The target is a DUF721 domain-containing protein from Comamonadaceae.

Target sequence: MTRRQPSVTLLQASQNNVSLAKLMALNRASKARLDAIFPLIPDMLRPNVIAGPLDDGVWCLLLSNTTTAAKLRQLVPAFEAHLRVKGLDVRSIRLKISGSSRPGR

Starting minibinder: SEEELEELEEEIEELLREVREKERKLRRRGYAEEFNELFGEFYERFKRFYSDGDEDEDEDDEEWERKYYKFNAKALKAIIEVMEEVLSAQ

Backbone model:
Amino acid sequence: MTRRQPSVTLLQASQNNVSLAKLMALNRASKARLDAIFPLIPDMLRPNVIAGPLDDGVWCLLLSNTTTAAKLRQLVPAFEAHLRVKGLDVRSIRLKISGSSRPGR
Amino acid sequence: SEEELEELEEEIEELLREVREKERKLRRRGYAEEFNELFGEFYERFKRFYSDGDEDEDEDDEEWERKYYKFNAKALKAIIEVMEEVLSAQ
Repeated sequence: MTRRQPSVTLLQASQNNVSLAKLMALNRASKARLDAIFPLIPDMLRPNVIAGPLDDGVWCLLLSNTTTAAKLRQLVPAFEAHLRVKGLDVRSIRLKISGSSRPGR
Repeated sequence: SEEELEELEEEIEELLREVREKERKLRRRGYAEEFNELFGEFYERFKRFYSDGDEDEDEDDEEWERKYYKFNAKALKAIIEVMEEVLSAQ
């Protein structure tokens, strides 16, 4: 008659898995950086930007289209400076187009 | 190479099928909300992986794309490990 037992939750199992815990931490770090620069991104472009991989200080932003990439490229120095002030330094920011908006996909 | 990317894509598809199968089992055991909270963002990124089929837009970044695919596969395998651990712990 064990109604409640000390069972493993997904969170506990995730935190105990070294590989997944590291990936989740990197994902949180990437999202924190996007949150920090979000006010610097023009409102019209924000839906087109998703936090991507953060690896060895290289932070990737995933962008929906080339127009967003062209406009954000001009802002990258400001993003880097802002992140540095916030203590969220990155070595570089890469802008990659990932996820086409093409119909029927 | 292009052939390597195709192999990675096939691996990702297999891993996603496995995740969906184990997710169904977890849902029957009451983990649906916890799964979504923890892994929903990873799953959304994996789904976008398949919606981006334009072969000409990222041609110059094949090395980066290969690295990204490998990162996704590693993430999916780690998620599967955790799901198996929870399922076997009952």

Nothing here is measured in a lab: every structure and every outcome is a computed prediction.

Do Y31I, E34R, F39Q and F42L reduce binding? Binder residues Y31, E34 and F39 surround the target's L10, with Y31 and E34 also hydrogen-bonding to nearby target backbone. F42 rests on target L23, M24 and N27.

Result: Yes, predicted binding collapses, with no reliable docked structure. Removing three aromatic rings probably strips the cover from a greasy patch, though no single mutation can be blamed.

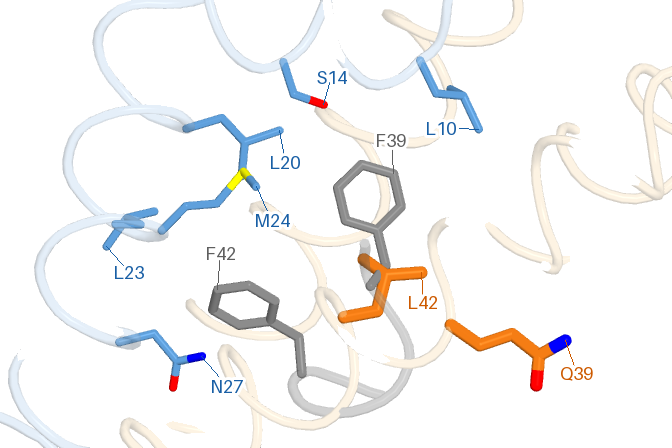
F42L and F39Q overlaid on the earlier pose near target L10, L20 and L23, with old side chains gray, new ones orange and target residues blue. The close-ups each come from a single predicted structure, whose polar contacts are dashed; only those that persist from model to model count as bonds in the text.

Would E21R, E41D, R45M and I79L disrupt binding? E21 has no steady partner, E41 forms a salt bridge with target K31, R45 hydrogen-bonds to target N27 and the A51 backbone, and I79 touches target L20.

Result: No, they enhance predicted binding, and this becomes the incumbent, the best design so far. R21 stays unpaired, D41 and L79 keep their partners, and M45 settles against target G52, P53 and L62. Methionine plausibly suits that nonpolar surface, but the credit belongs to all four together.

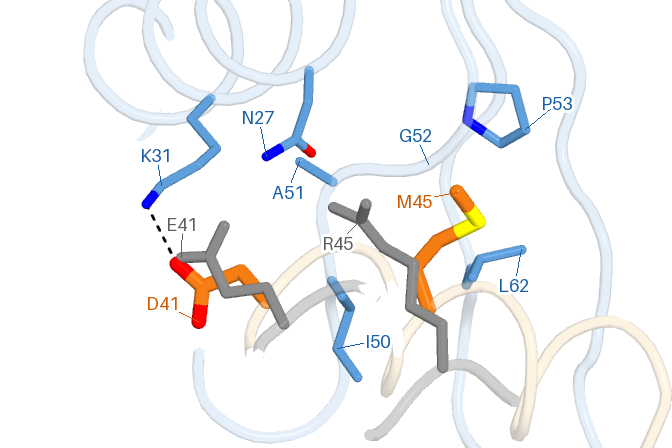
R45M and E41D with target N27, K31, P53 and L62.

Are E34I, D52I, D54A and Y68R an upgrade over the incumbent? E34 hydrogen-bonds to the backbone of target L10 and L11. In the binder's loop, D52 has no steady contact here and D54 meets target S98 and G99. Y68 lies on target P53.

Result: No, they are a predicted downgrade. R68 gains a salt bridge to target D55, but the other three only graze the target. Losing E34's hydrogen bonds may be part of the cost.

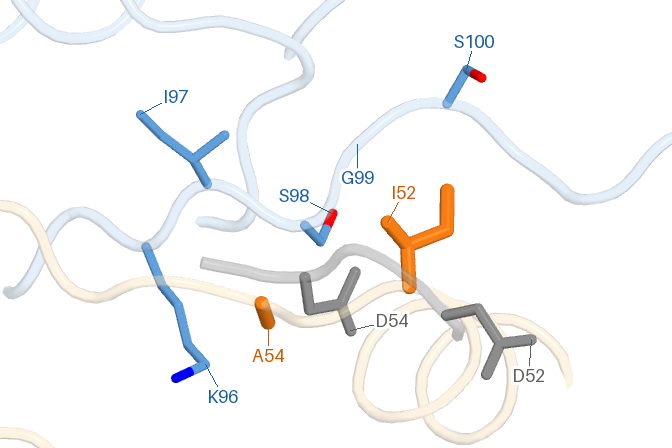
D54A and D52I beside target K96 through S100.

Does V82A reduce binding? V82, on the binder's third helix, touches target A13, S14, N17 and L20.

Result: No, predicted binding increases, and the mutation is kept. A82 touches only A13, while new contacts appear elsewhere, including binder F71 with target S19 and binder W64 with the target's D55 backbone. A smaller side chain may let the helix seat better.

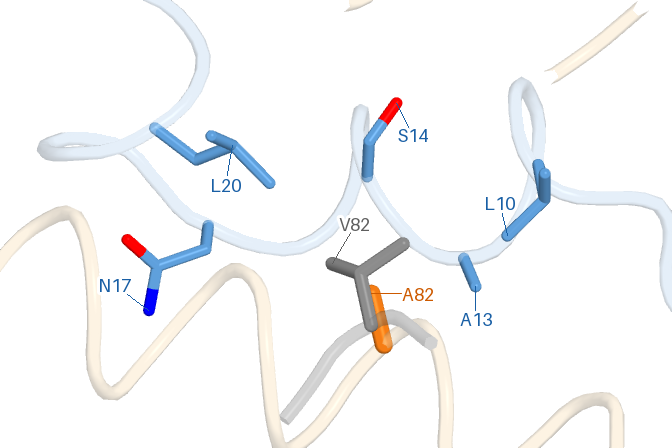
V82A with target A13, S14, N17 and L20.

Would F39L, D52E, D61T and Q90N disrupt binding? F39 spans target L10, L20 and M24. D52 now pairs with target R105, D61 leans on target R94, and Q90 brushes target S7.

Result: Yes, predicted binding is badly disrupted. L39 no longer reaches L20, E52 gives up the salt bridge for target S98 and G99, and T61 and N90 make only glancing contact. Several of these losses could contribute.

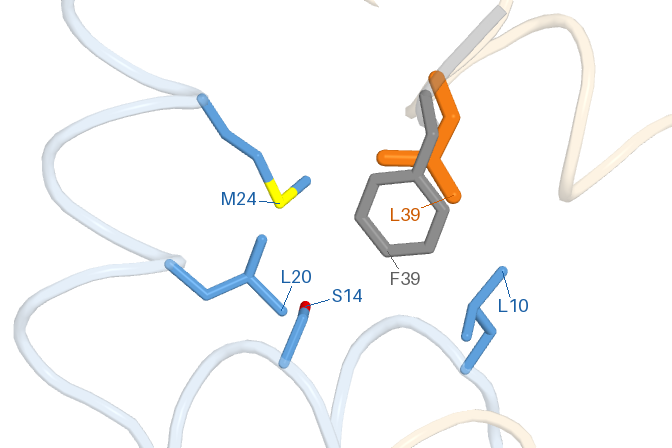
F39L with target L10, L20 and M24.

Are A82M and E85L an upgrade? A82 sits against target A13, and E85 skims target V8 and A13.

Result: No, the prediction is a downgrade. L85 finds no steady partner. M82 reaches target L20, but binder F71 and A75 lose target S19. Bulk at 82 may prop the helix away, which fits alanine's advantage over valine.

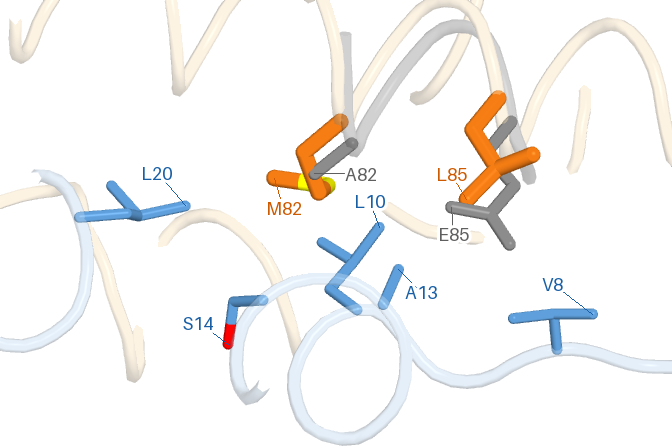
A82M and E85L near target V8, A13 and L20.

Does F49M reduce binding? F49, on the binder's second helix, covers target P53, L62 and K96.

Result: Yes, predicted binding drops sharply. M49 keeps P53 and L62 but loses K96. A broad, rigid ring probably fills this spot better than a flexible chain.

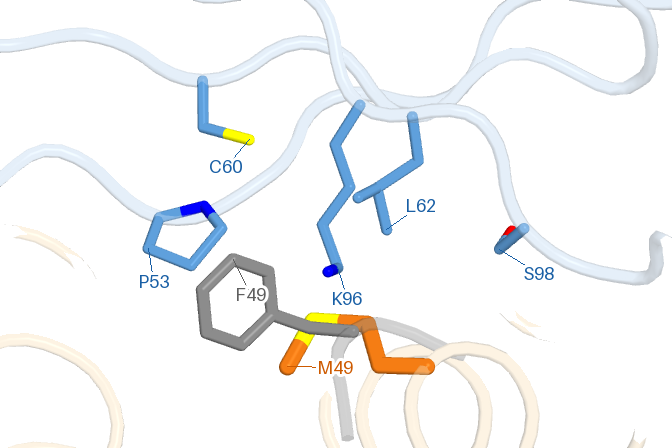
F49M with target P53, L62 and K96.

Would E65M and E85Q disrupt binding? E65 forms a salt bridge with target R94, while E85 is only in light contact with target V8 and A13.

Result: Yes, binding is predicted to weaken. M65 just grazes target K96, and Q85 stays peripheral. The lost charge pair is the likelier cause.

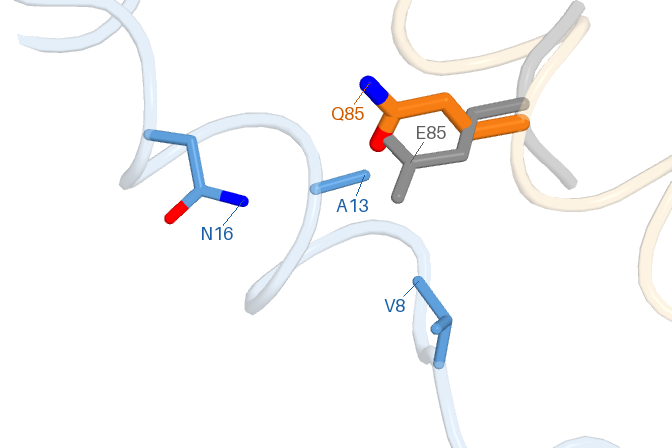
E85Q near target V8, A13 and N16.

Are E34Q, F42I, D58E and A75R an upgrade? E34 holds the target's L10 and L11 backbone, F42 touches target L23 and N27, D58 pairs with target R94, and A75 tucks against target S19 and L23.

Result: No, they are a large predicted downgrade. I42 keeps its neighbors, but Q34 loses the L11 hydrogen bond and E58 the salt bridge. R75 bonds to the S19 backbone yet brings positive charge close to target K22, so repulsion may add to the damage.

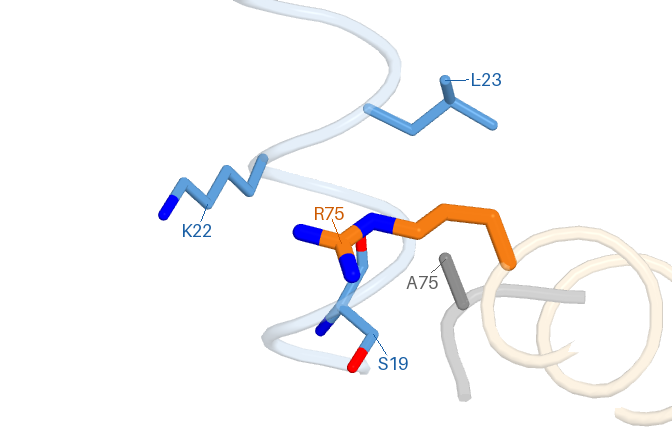
A75R with target S19, K22 and L23.

Does F71Y reduce binding? F71 nestles among the target's S19, K22, L23 and L26.

Result: Yes, predicted binding falls steeply. Of those partners, Y71 retains only L23. The added hydroxyl presumably needs room and a hydrogen-bond partner that this site does not offer.

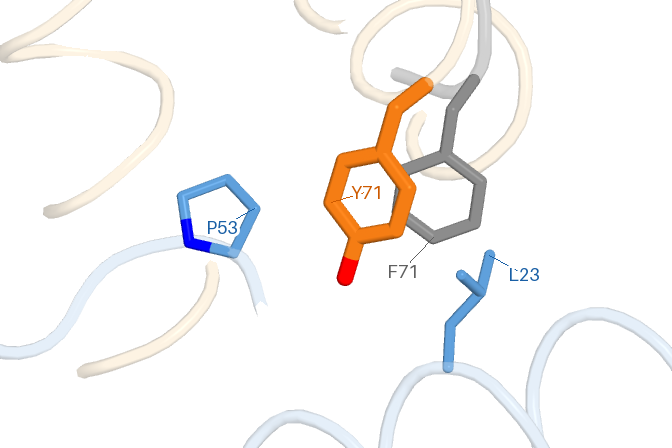
F71Y near target L23 and P53, with the old binder overlaid on the new pose.

Would D52G disrupt binding? D52 reaches from the binder's loop to form a salt bridge with target R105.

Result: Yes, the predicted disruption is severe. G52 merely brushes target I97 and S98. Glycine removes the charge and may also loosen the loop. The R105 pairing comes and goes between designs, so it may not be the whole explanation.

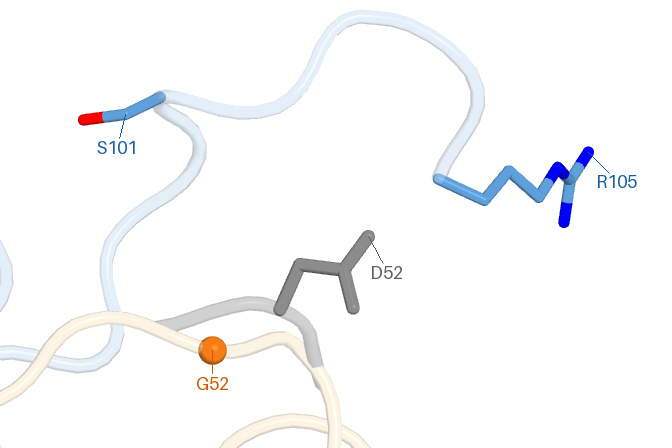
D52G near target S101 and R105.

Is D61A an upgrade? D61, in the same acidic loop, rests against target R94.

Result: No, it is a large predicted downgrade. A61 has no steady contact, and R94 trades its salt bridge with binder E65 for one with binder D60. The aspartate may help organize the loop, but the contacts do not explain so large an effect.

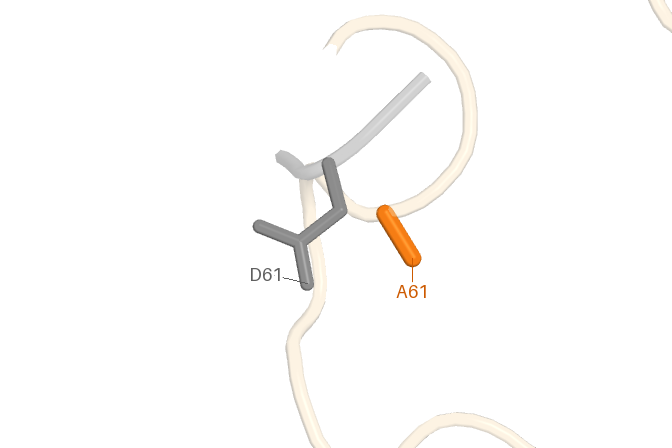
D61A, with the old binder overlaid on the new pose and no target residue close enough to draw.

Do F35I and Q90L reduce binding? F35 presses on target L10, and Q90, the binder's last residue, lightly touches target S7.

Result: Yes, predicted binding falls drastically, and no dependable pose emerges. Losing a ring beside L10 seems more consequential than changing the chain's tip, though the two are not separated.

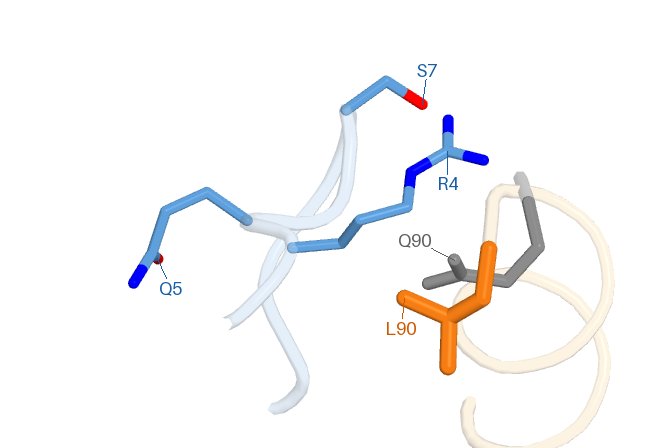
Q90L near target R4, Q5 and S7.

Would M45L disrupt binding? M45 lies across target G52, P53 and L62.

Result: Yes, predicted binding suffers greatly. L45 still touches G52 and P53 but misses L62. Being nonpolar is apparently not enough here, and methionine's longer, unbranched chain likely provides the reach.

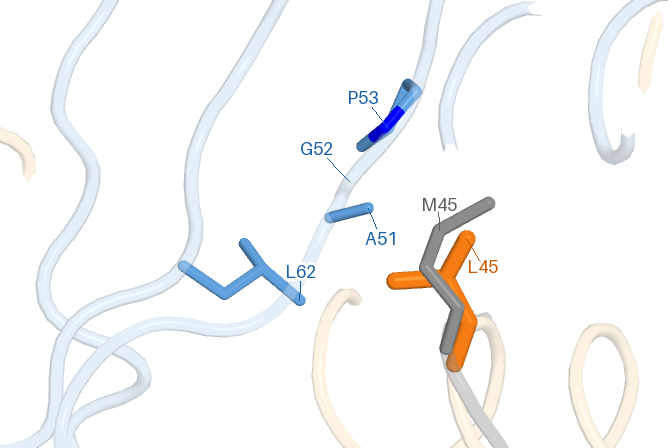
M45L with target G52, P53 and L62.

Are F39M and F49W an upgrade? F39 covers target L10, L20 and M24, and F49 covers target P53, L62 and K96.

Result: No, they are a major predicted downgrade, with no trustworthy placement on the target. Methionine may underfill one site, or tryptophan crowd the other.

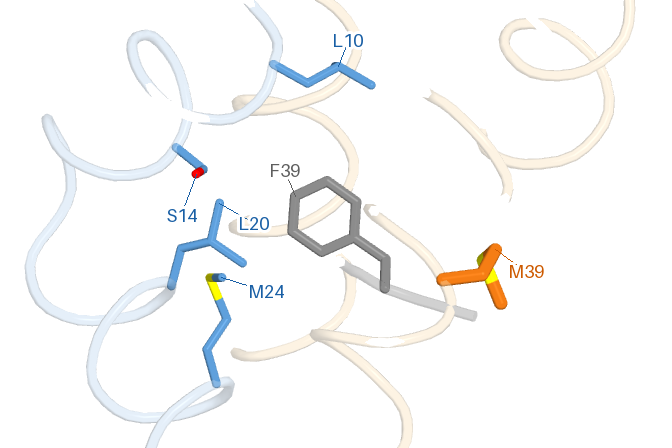
F39M overlaid on the earlier pose near target L10, L20 and M24.

Does E85Q alone reduce binding? E85 sits at the interface's edge, skimming target V8 and A13.

Result: No, predicted binding holds about level, and the incumbent stays. Q85 makes the same faint contacts, so this charge seems dispensable. That points to E65M as the cause of the loss when the two were combined.

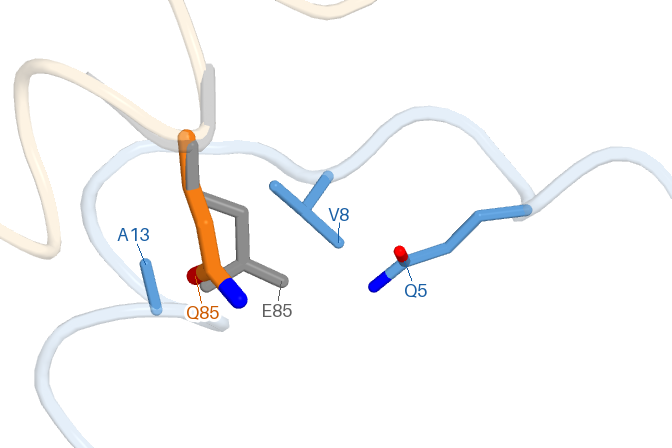
E85Q near target Q5, V8 and A13.

Would R48L and S51G disrupt binding? R48 touches target I50 and hydrogen-bonds to target S98, while S51 grazes target G99.

Result: No, predicted binding is enhanced, and both are carried forward. L48 only brushes target I50, L62 and S98, and G51 has no steady partner. Elsewhere, binder Y31 regains target L10 and binder D58 hydrogen-bonds to the target's L95 backbone. The benefit may be indirect, perhaps through a loop that settles differently.

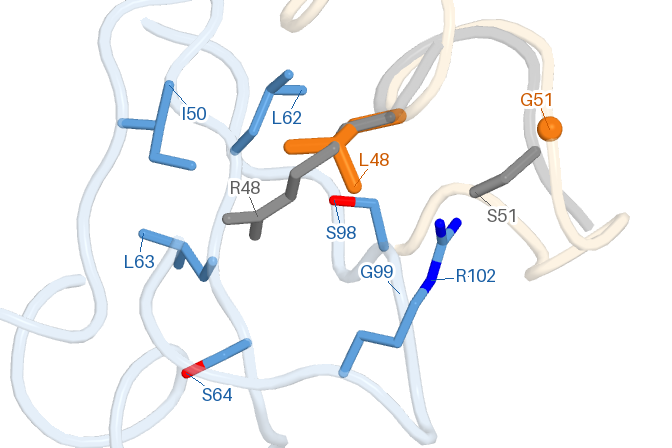
R48L and S51G near target I50, L62, S98 and G99.

Is Y68I an upgrade? Y68, on the third helix, lies against target P53 and D55.

Result: No, it is a steep predicted downgrade. I68 keeps P53 but loses D55, and more distant contacts with target L10, L23 and M24 slip. A flat aromatic ring probably suits the proline better, consistent with the poorer variant that carried Y68R.

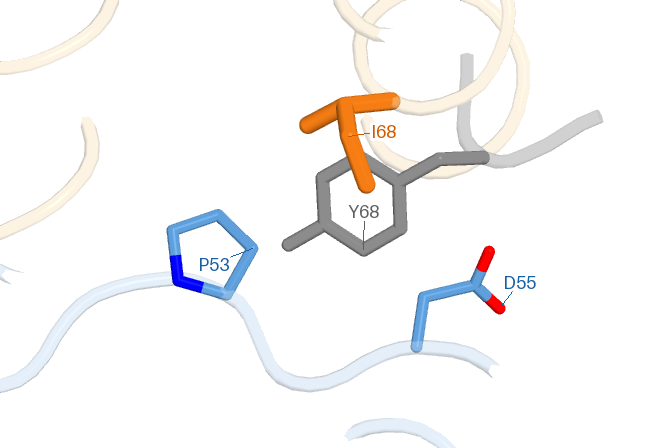
Y68I with target P53 and D55.

Do W64Y and A75N reduce binding? W64 rests on target D55, V58 and C60 and hydrogen-bonds to the D55 backbone. A75 fits against target S19 and L23.

Result: Yes, predicted binding is far weaker, and the complex cannot be modelled with confidence. Tyrosine may fail to reproduce tryptophan's packing and hydrogen bond, or asparagine may be too large and polar for the alanine's slot.

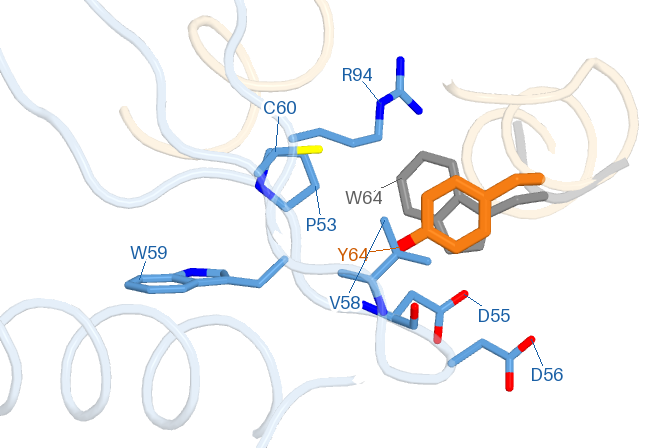
W64Y overlaid on the earlier pose near target D55, V58 and C60.

The best design overall comes from the R48L and S51G step and also carries E21R, E41D, R45M, I79L and V82A. Its interface is confidently modelled, and it is predicted to bind far better than the starting design.

Final minibinder: SEEELEELEEEIEELLREVRRKERKLRRRGYAEEFNELFGDFYEMFKLFYGDGDEDEDEDDEEWERKYYKFNAKALKALIEAMEEVLSAQ

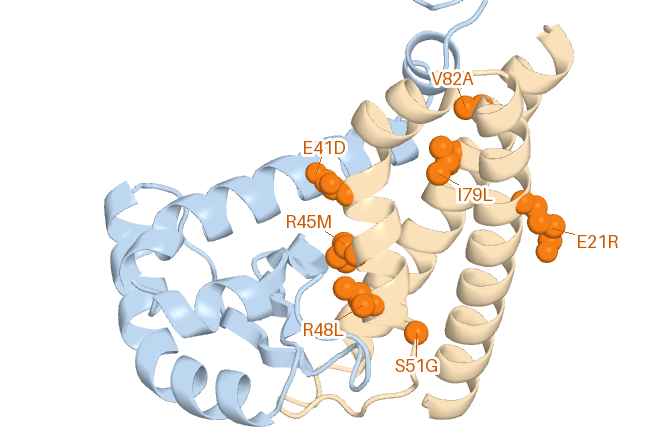
The final complex, with the target pale blue, the binder pale orange and side chains that differ from the start as orange spheres.

Against this target, the predictions favor well-fitted nonpolar cover over two surfaces. On the helical one, around target L10, L20, L23 and M24, the binder uses Y31, F35, L38, F39, F42 and F71, with E34 hydrogen-bonding to target backbone. On the strands, around target P53, V58, C60 and L62, it uses a long methionine at 45 and aromatics at 49, 64 and 68. Single mutations support M45, F49, Y68 and F71 directly, while most other packing evidence comes from combined changes.

Where the third helix runs close to the target, the predictions favor alanine at binder position 82 and probably at 75. They also favor keeping binder D52, D61 and E65 acidic near the target's basic end, which includes R94 and R105. Leucine at 48 with glycine at 51 helps as a pair, and 85 tolerates glutamine. The things to avoid are bulk at 82, a hydroxyl at 71, leucine at 45, trading away the interface's aromatic rings and, more tentatively, positive charge beside target K22.